Scientist: The target is a universal stress protein family protein from Intrasporangiaceae.

Target sequence: MPIHPVPRSPGQSAPDRGSDVVAGLVHDGHTTAVAEAAVREAARRGSRVRFLQVLPRGLSEEAHANVETALFRIAVDALRAAPHLACTFESVVGTPAETLVEETRRADLLVLGADDPEAAVRVADHCRAHCVCEVLVVTDAGSGRSQVAVRA

Starting minibinder: MARYRRLLLRARFEDEDSGKVVIEAEARIEPPSTDDIVDAMVSIVRAFRRRTRPDRPGFKLDFPIDDEAFDRRFARR

Structure prediction before any mutation:
């Protein structure tokens, strides 16, 4: 391991934050609205934004790369509204609902797209029921704020 | 973005069993455009995938926008 006391801020042992806003970028899920809302919320809160991309298993290598490239573009465009925002981009292959709950255990806010009323898979409903953090659900035309909180 | 800002993209992949950093890369883009930033991100991710397990491992890409502001607050240069 390169010995580089890189620049982990004080509190290196996994900051206990609650200072992250997570943009849940799920394939086909209002991703522009999600990224934009997450940037606005992180800027308002003084938080870091985490662009968390969850991709399904079984994509071809080309399909995987194409989806990643498109989501990179969406995130970069959203960051133009707050260019000094601290951020990370993360990619995980997995089941969206379970992945989002796990990855937001220490976040302040998860932003994700509304479920299609006709869809069998209900990612936003699952996250509202199971995430410890606040959940903001957005659509193309606006956002609905919801909070499901279990405080320690 | 400000006209003269530079963007420093850092990419780290850690082996989940050992916690060791397997790959570390960075790119400097001046002045950054959306297309240049995205191309750099894609290039970095492709380089990671060629050097790691081929079955699409996850990754975390740090995305510092302003090397001076970000470095003072989070990266400690």
């Amino acid at each position: 391991m390169p010995i580089h006391p890189v620049p982990r801020s004080p509190g290196q042992s996994a900051p206990d934050r609650g200072s992250d806003v997570v943009a849940g970028l799920v394939h086909d899920g209002h991703t522009t609205a999600v990224a934009e809302a997450a940037v606005r919320e992180a800027a308002r809160r003084g938080s870091r934004v985490r662009f968390l991309q969850v991709l399904p298993r079984g994509l071809s290598e080309e399909a995987h790369a194409n989806v990643e490239t498109a989501l990179f573009r969406i995130a970069v465009d959203a960051l133009r509204a707050a260019p000094h925002l601290a951020c990370t981009f993360e990619s995980v292959v997995g089941t969206p609902a379970e992945t989002l709950v796990e990855e937001t255990r220490r976040a302040d806010l998860l932003v994700l797209g509304a479920d299609d009323p006709e869809a069998a898979v209900r990612v936003a409903d699952h996250c509202r029921a199971h995430c410890v953090c606040e959940v903001l659900v957005v659509t193309d035309a606006g956002s609905g704020r919801s909070q499901v909180a279990v405080r320690a | 973005m400000a006209r003269y800002r530079r963007l420093l993209l850092r990419a780290r992949f850690e082996d989940e069993d050992s916690g060791k950093v397997v790959i570390e890369a960075e790119a400097r883009i001046e002045p950054p455009s959306t297309d240049d930033i995205v191309d750099a991100m894609v290039s970095i991710v492709r380089a990671f995938r060629r050097r790691t397990r081929p079955d699409r491992p996850g990754f975390k890409l740090d995305f510092p926008i302003d090397d001076e502001a970000f470095d003072r607050r989070f990266a400690r240069r």

All structures and effects on binding here are computed estimates, untested by experiment.

Do P31A, I65L, D71E and F74R reduce the binder's predicted affinity for the target?

Colleague: No, they raise it, and this mutant becomes the current lead. L65, on the binder's third strand, brushes target H84, whereas I65 had no steady contact. The other positions stay off the interface before and after. The binder shifts, but the contacts offer little explanation for the gain.

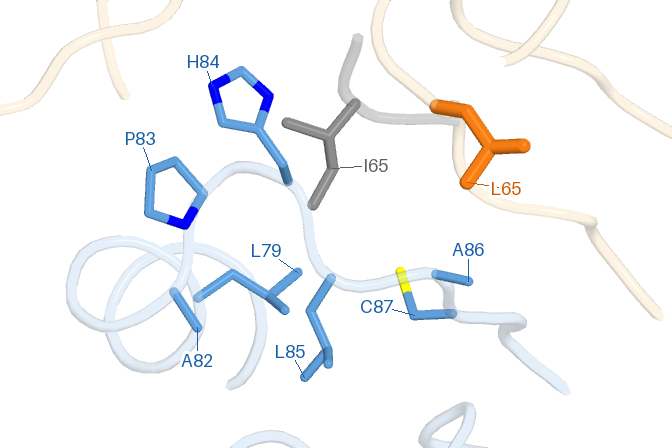
I65L near target L79, H84 and C87, with the old side chain gray, the new one orange and target residues blue. Each close-up shows one of several predicted models, with close polar atoms joined by dashes; the text counts only contacts that most of the models share.

Scientist: Do F59Y, F63L and F70Y render the binder less effective in the model?

Colleague: Yes, less effective, so they are dropped. The binder's F59, on the third strand, rests against target F72, F89 and S91. Tyrosine adds a hydrogen bond to target E68 but loses F89. The smaller L63 keeps target F89 while giving up L79 and C87, and position 70 makes no steady contact. Lost hydrophobic packing may outweigh the new bond.

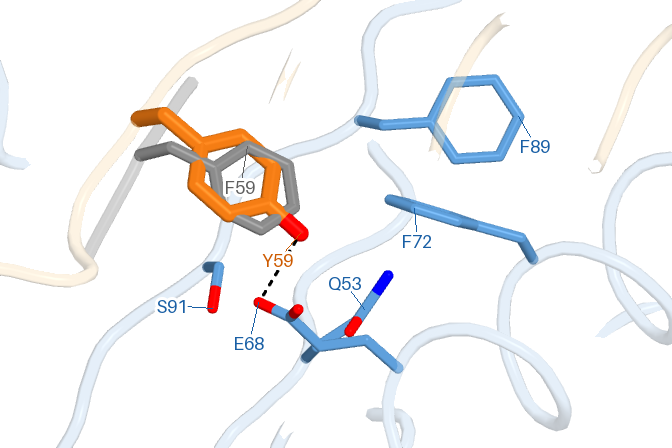
F59Y beside target E68, F72, F89 and S91.

Scientist: Do Y4F, V38I, F63E and R76Q improve complementarity at the interface?

Colleague: No, predicted binding worsens sharply, and the mutant cannot be placed reliably. In the lead, Y4 touches target P83, V38 on the first helix meets target F72 and R73, and the binder's R76 is off the interface. F63E puts a charge where a ring lay against target L79, C87 and F89, a plausible but unisolated cause.

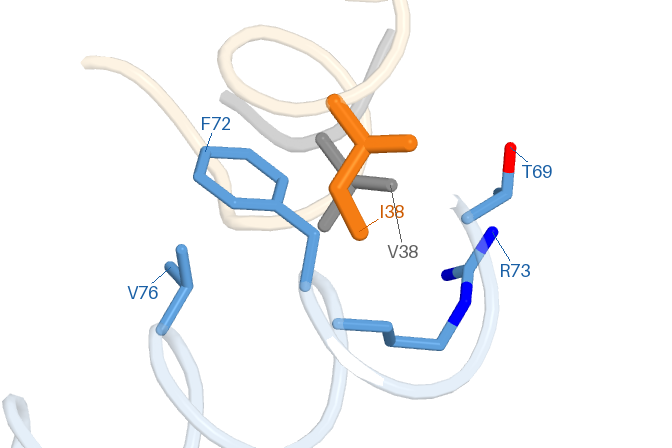
V38I near target T69, F72, R73 and V76.

Scientist: How would you rate P54D, P57G, K60R and P64L?

Colleague: Beneficial, most likely, going by the predictions, and this is now the current lead. R60 keeps the lysine's contact with target E90, although it nears the like-charged R48. G57 gives up the proline's contacts with target H64 and V93, while positions 54 and 64 have no steady partner. Removing prolines might let the loop and strand settle differently, but the contacts don't account for the gain.

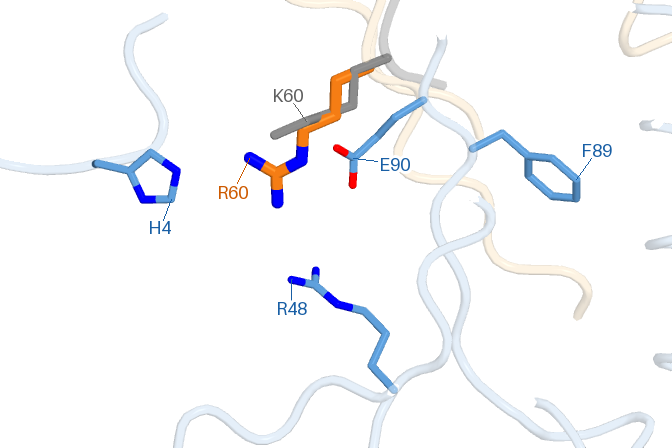
K60R beside target R48, F89 and E90.

Scientist: Do M41F, F63S, L65D and F70Y lower the expected affinity?

Colleague: Yes, they lower it, and the binder sits differently. On the first helix, F41 retains the methionine's contacts with target F72 and F89 and adds E68. S63 loses target F89, D65 trades target C87 for a hydrogen bond to H84, and Y70 loses H84. Making the strand more polar may cost useful packing.

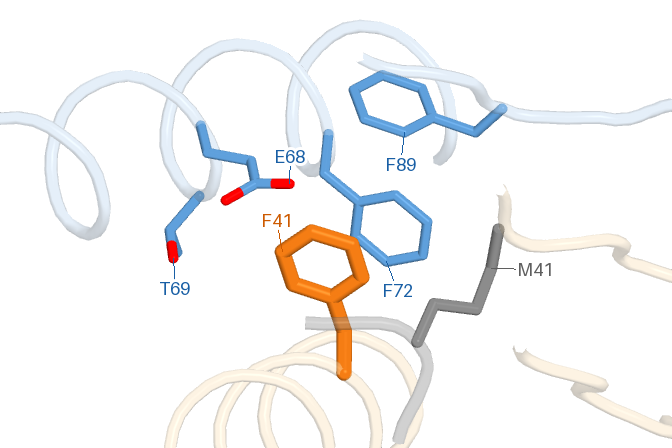
M41F near target E68, F72 and F89, with the old binder laid onto the new pose.

Scientist: Do E24Y, T34I, M41W and F59H make the binder less effective?

Colleague: Yes, it is predicted to be less effective. I34 keeps target V76 and reaches R80, but lacks the hydroxyl that bonded to D77. Bulky W41 keeps target F72 and picks up E68 and T69 while losing F89. H59 only grazes target S91, and position 24 stays clear. Both the helix and the strand thus let go of F89 at these positions, which may matter.

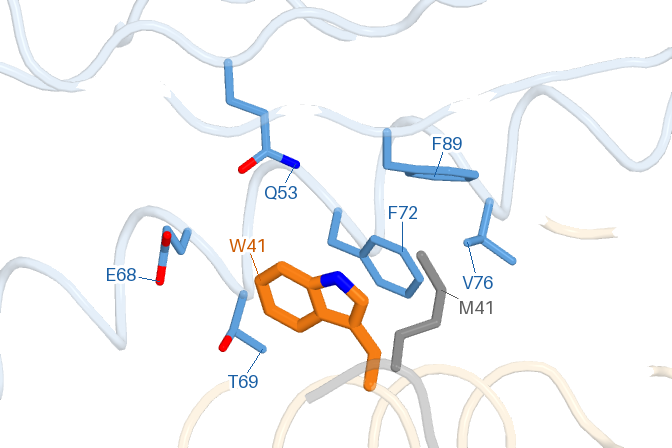
M41W among target E68, T69, F72 and F89.

Scientist: Do I37L, V38I and L65F give a better fit?

Colleague: No, modelled binding gets much worse. On the first helix, L37 loses target V76 and I38 loses target F72, while F65 moves from target C87 to V76 and L79. The shifted binder gains a salt bridge from its D39 to target R73, but its T34 and M41 lose V76 and F89, respectively. Even conservative swaps may unseat a closely fitted helix, though the larger F65 could also be responsible.

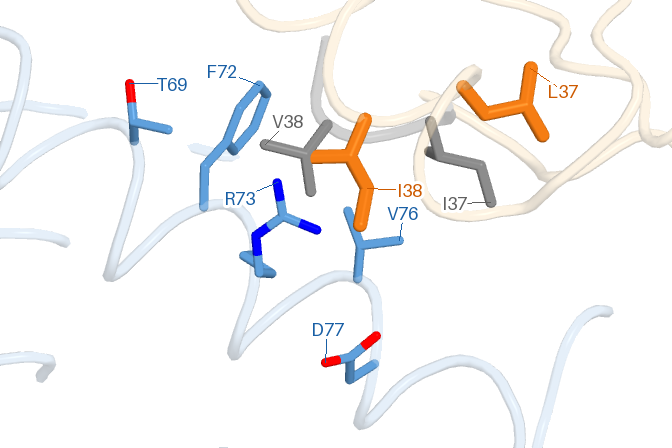
V38I and I37L facing target F72, R73 and V76.

Scientist: What is your verdict on F59Y, R60N, F63V and R73E in the binder?

Colleague: Probably harmful, according to the model. Y59 again exchanges target F89 for E68. N60 still touches target E90 and avoids the repulsion from R48, but has no positive charge to complement the glutamate. V63 keeps target F89 and adds a backbone bond to C87, while the binder's position 73 makes no steady contact. The lead stands.

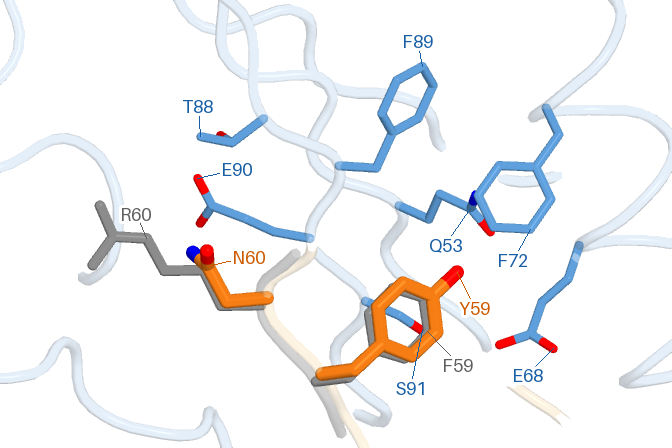
F59Y and R60N near target E68, F72, F89 and E90.

Scientist: Do D35Y, V38Q, V45A and R60W reduce affinity?

Colleague: Yes, the predicted drop is large, with no dependable placement. In the lead, D35 forms a salt bridge with target R73, V38 meets target F72, R73 and V76, V45 meets F72, and R60 lies against E90. The mutations remove that charge pair and make the helix's hydrophobic face smaller or more polar, so there are several suspects.

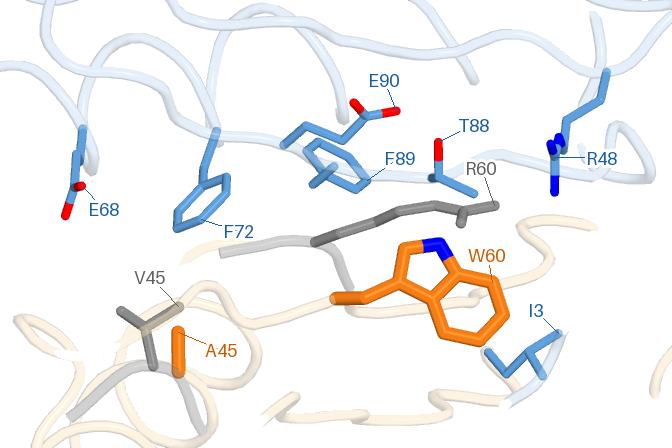
R60W and V45A near target F72 and E90, with the mutant laid onto the earlier design's pose.

Scientist: Do V21I, V42K, G58K and L65E leave the binder less effective?

Colleague: No, about equally effective in the model, so the lead is kept. In the loop before the third strand, K58 gains target V92 and a salt bridge with E103, though it approaches R50. K42 keeps target T69 but loses F72, E65 swaps target C87 for a hydrogen bond to H84, and position 21 stays clear. Gains and losses may cancel.

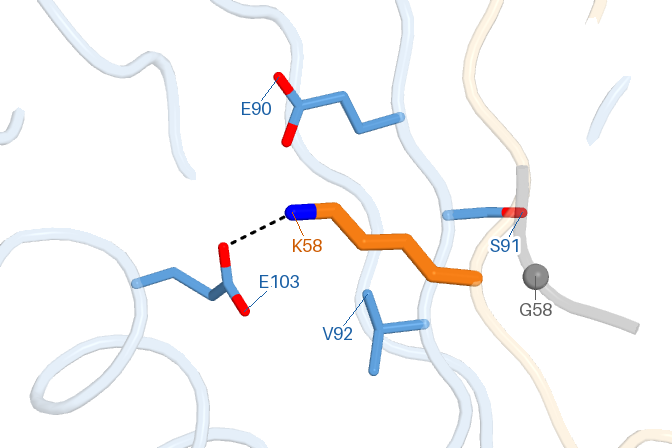
G58K beside target S91, V92 and E103.

Scientist: Do Y4I, V21F, F59V and R73N improve complementarity?

Colleague: No, computed binding is far worse. V59 preserves the backbone bond to target S91 but no longer reaches F72 or F89. I4 loses the tyrosine's contact with target P83, including a hydrogen bond to its backbone. Binder positions 21 and 73 have no steady partners. Strand pairing alone seems not to replace the lost rings.

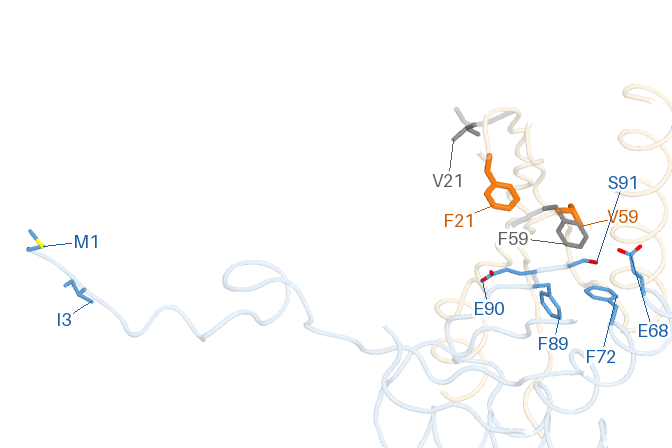
F59V and V21F, with target F72, F89 and S91 among the residues drawn.

Scientist: How do K20F, R49S and L61M rate?

Colleague: Very harmful, most likely, and the model finds no convincing arrangement. In the lead, K20 is off the interface, R49 on the first helix forms a salt bridge with target E68, and L61 pairs its backbone with target F89. Serine cannot make that bridge, whereas methionine could still make the backbone bond. That points tentatively to R49S.

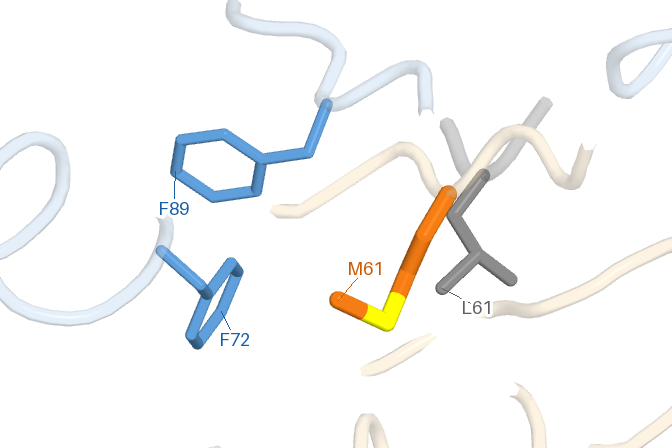
L61M beside target F72 and F89.

Scientist: Do E14F, F59K and F70N weaken binding?

Colleague: Yes, they are predicted to weaken it greatly. K59 loses the phenylalanine's contacts with target F72, F89 and S91, backbone bond included. N70 still touches target H84, and position 14 makes no steady contact. A charged side chain probably suits that aromatic patch poorly.

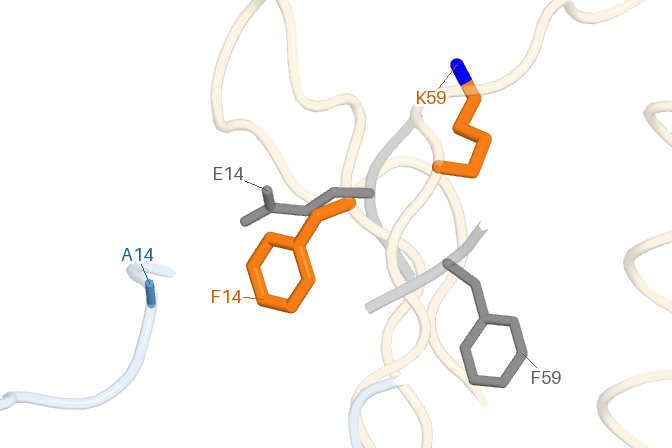
F59K and E14F with target A14, the old binder laid onto the new pose.

Scientist: Do E24H, D35E, F70S and R73K render the binder less effective?

Colleague: No, the prediction is roughly unchanged, and the lead stays. E35 preserves the salt bridge with target R73, suggesting that either acid serves. S70, on the second helix, only skims target H84, so the ring there seems dispensable. Binder positions 24 and 73 remain off the interface.

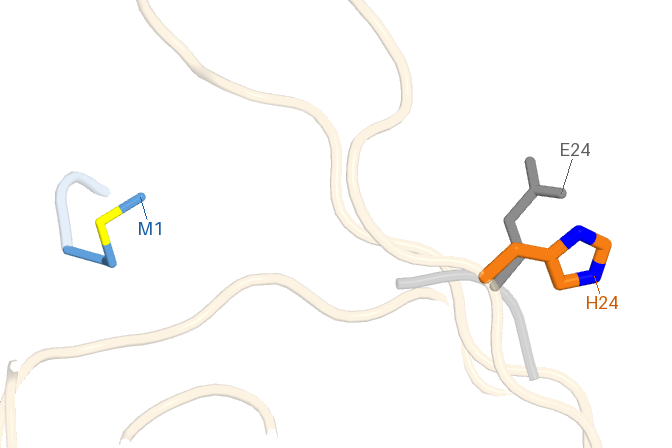
E24H shown with target M1.

Scientist: Do F13V, E16L and F63L improve the fit?

Colleague: Yes, predicted binding improves, making this the current lead. L63 keeps target F89, the loop residue L16 newly brushes target S91 and V92, and position 13 has no steady contact. As the binder shifts, its L61 also settles against F89. F63L appeared earlier in a mutant that fared worse, so it cannot take the credit alone.

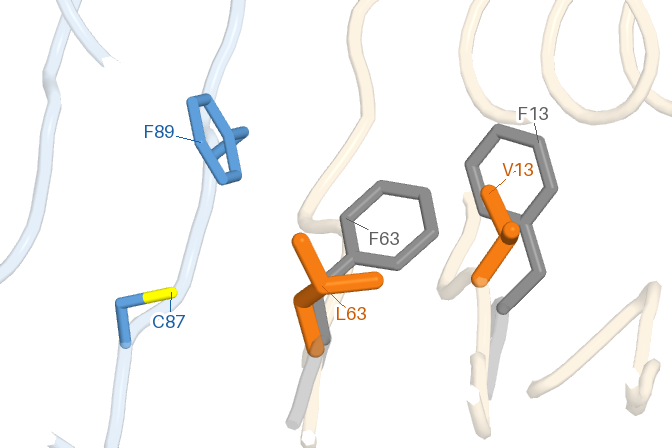
F63L and F13V, with target C87 and F89.

Scientist: How would you judge Y4F, T34A, D62P and L65I?

Colleague: Likely harmful, as modelled. F4 still meets target P83 and adds R80, but loses the hydrogen bond to P83's backbone. A34 loses the bond to target D77 and only grazes V76. P62 loosens the strand's contact with target T88, while I65 remains marginal. The missing hydroxyls, or a proline in the strand, could explain it.

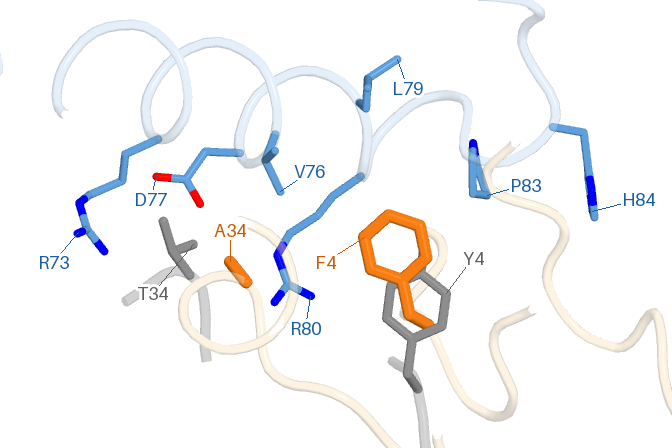
T34A and Y4F near target V76, D77, R80 and P83.

Scientist: Do I37V, R56A, F59N and D62E reduce the expected affinity?

Colleague: Yes, by a lot. A56 loses the arginine's hydrogen bond to the backbone of target L59 and its contacts with E61 and H64. N59 keeps the backbone bond to target S91 but loses F72. V37 and E62 retain target V76 and T88, respectively, so positions 56 and 59 are the likelier causes.

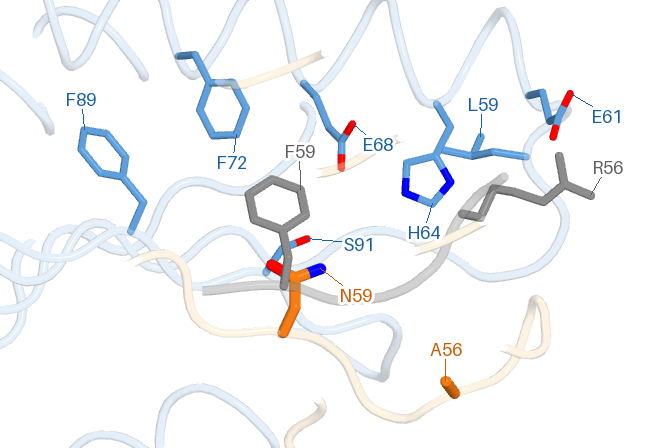
F59N and R56A near target L59, E61, H64, F72 and S91.

Scientist: Do D55N, F59R and L61S make the binder less effective?

Colleague: Yes, far less effective in the prediction. R59 gains a salt bridge with target E68 but leaves F72, and S61 loses side-chain contact with target F89. Both keep their backbone bonds. N55 relieves a repulsion with target E61 but loses that contact, and the binder's R56 lets go of L59 and H64. Better charge pairing apparently cannot offset these losses.

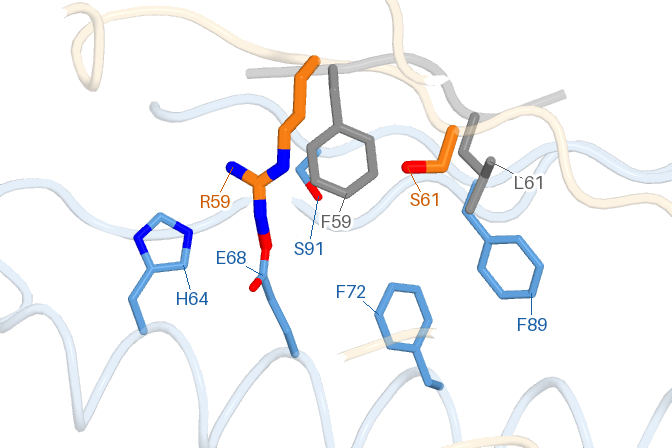
F59R and L61S beside target E68, F72, F89 and S91.

Scientist: Which design comes out best overall?

Colleague: The current lead, predicted to bind far better than the start, with a confidently modelled interface. It carries P31A, I65L, D71E and F74R, then P54D, P57G, K60R and P64L, then F13V, E16L and F63L.

Final sequence: MARYRRLLLRARVEDLDSGKVVIEAEARIEAPSTDDIVDAMVSIVRAFRRRTRDDRGGFRLDLLLDDEAFERRRARR

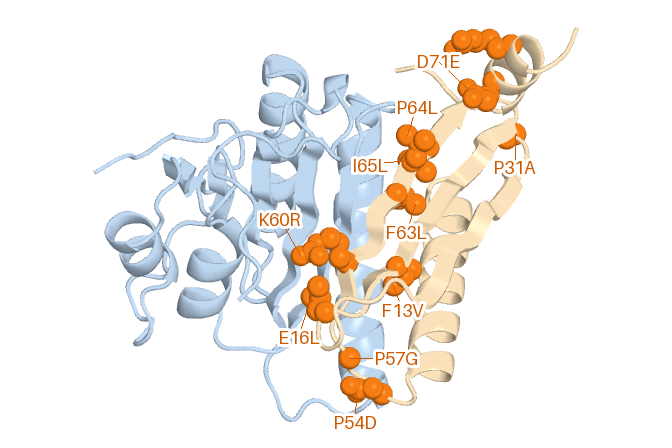
The final complex, with the target pale blue, the binder pale orange and side chains that differ from the start as orange spheres.

Scientist: What does this target want from a binder?

Colleague: The predictions favor a helix and a strand covering target F72, V76 and F89. The binder's helix supplies hydrophobic I37, V38, M41 and V45. Its strand pairs with the backbone of target F89 and S91, presenting phenylalanine at 59 and leucines at 61 and 63.

Around that core, they favor an acid at binder position 35 for target R73, arginine at 49 for E68, at 56 for the L59 backbone and at 60 for E90 and E103, and the hydroxyls of T34 and Y4 for D77 and the P83 backbone.

They argue against bulky rings at 41, polar residues at 61 or 63, and especially replacing F59, since every mutant doing so is predicted to bind worse. Because mutations came in groups, each preference is an inference.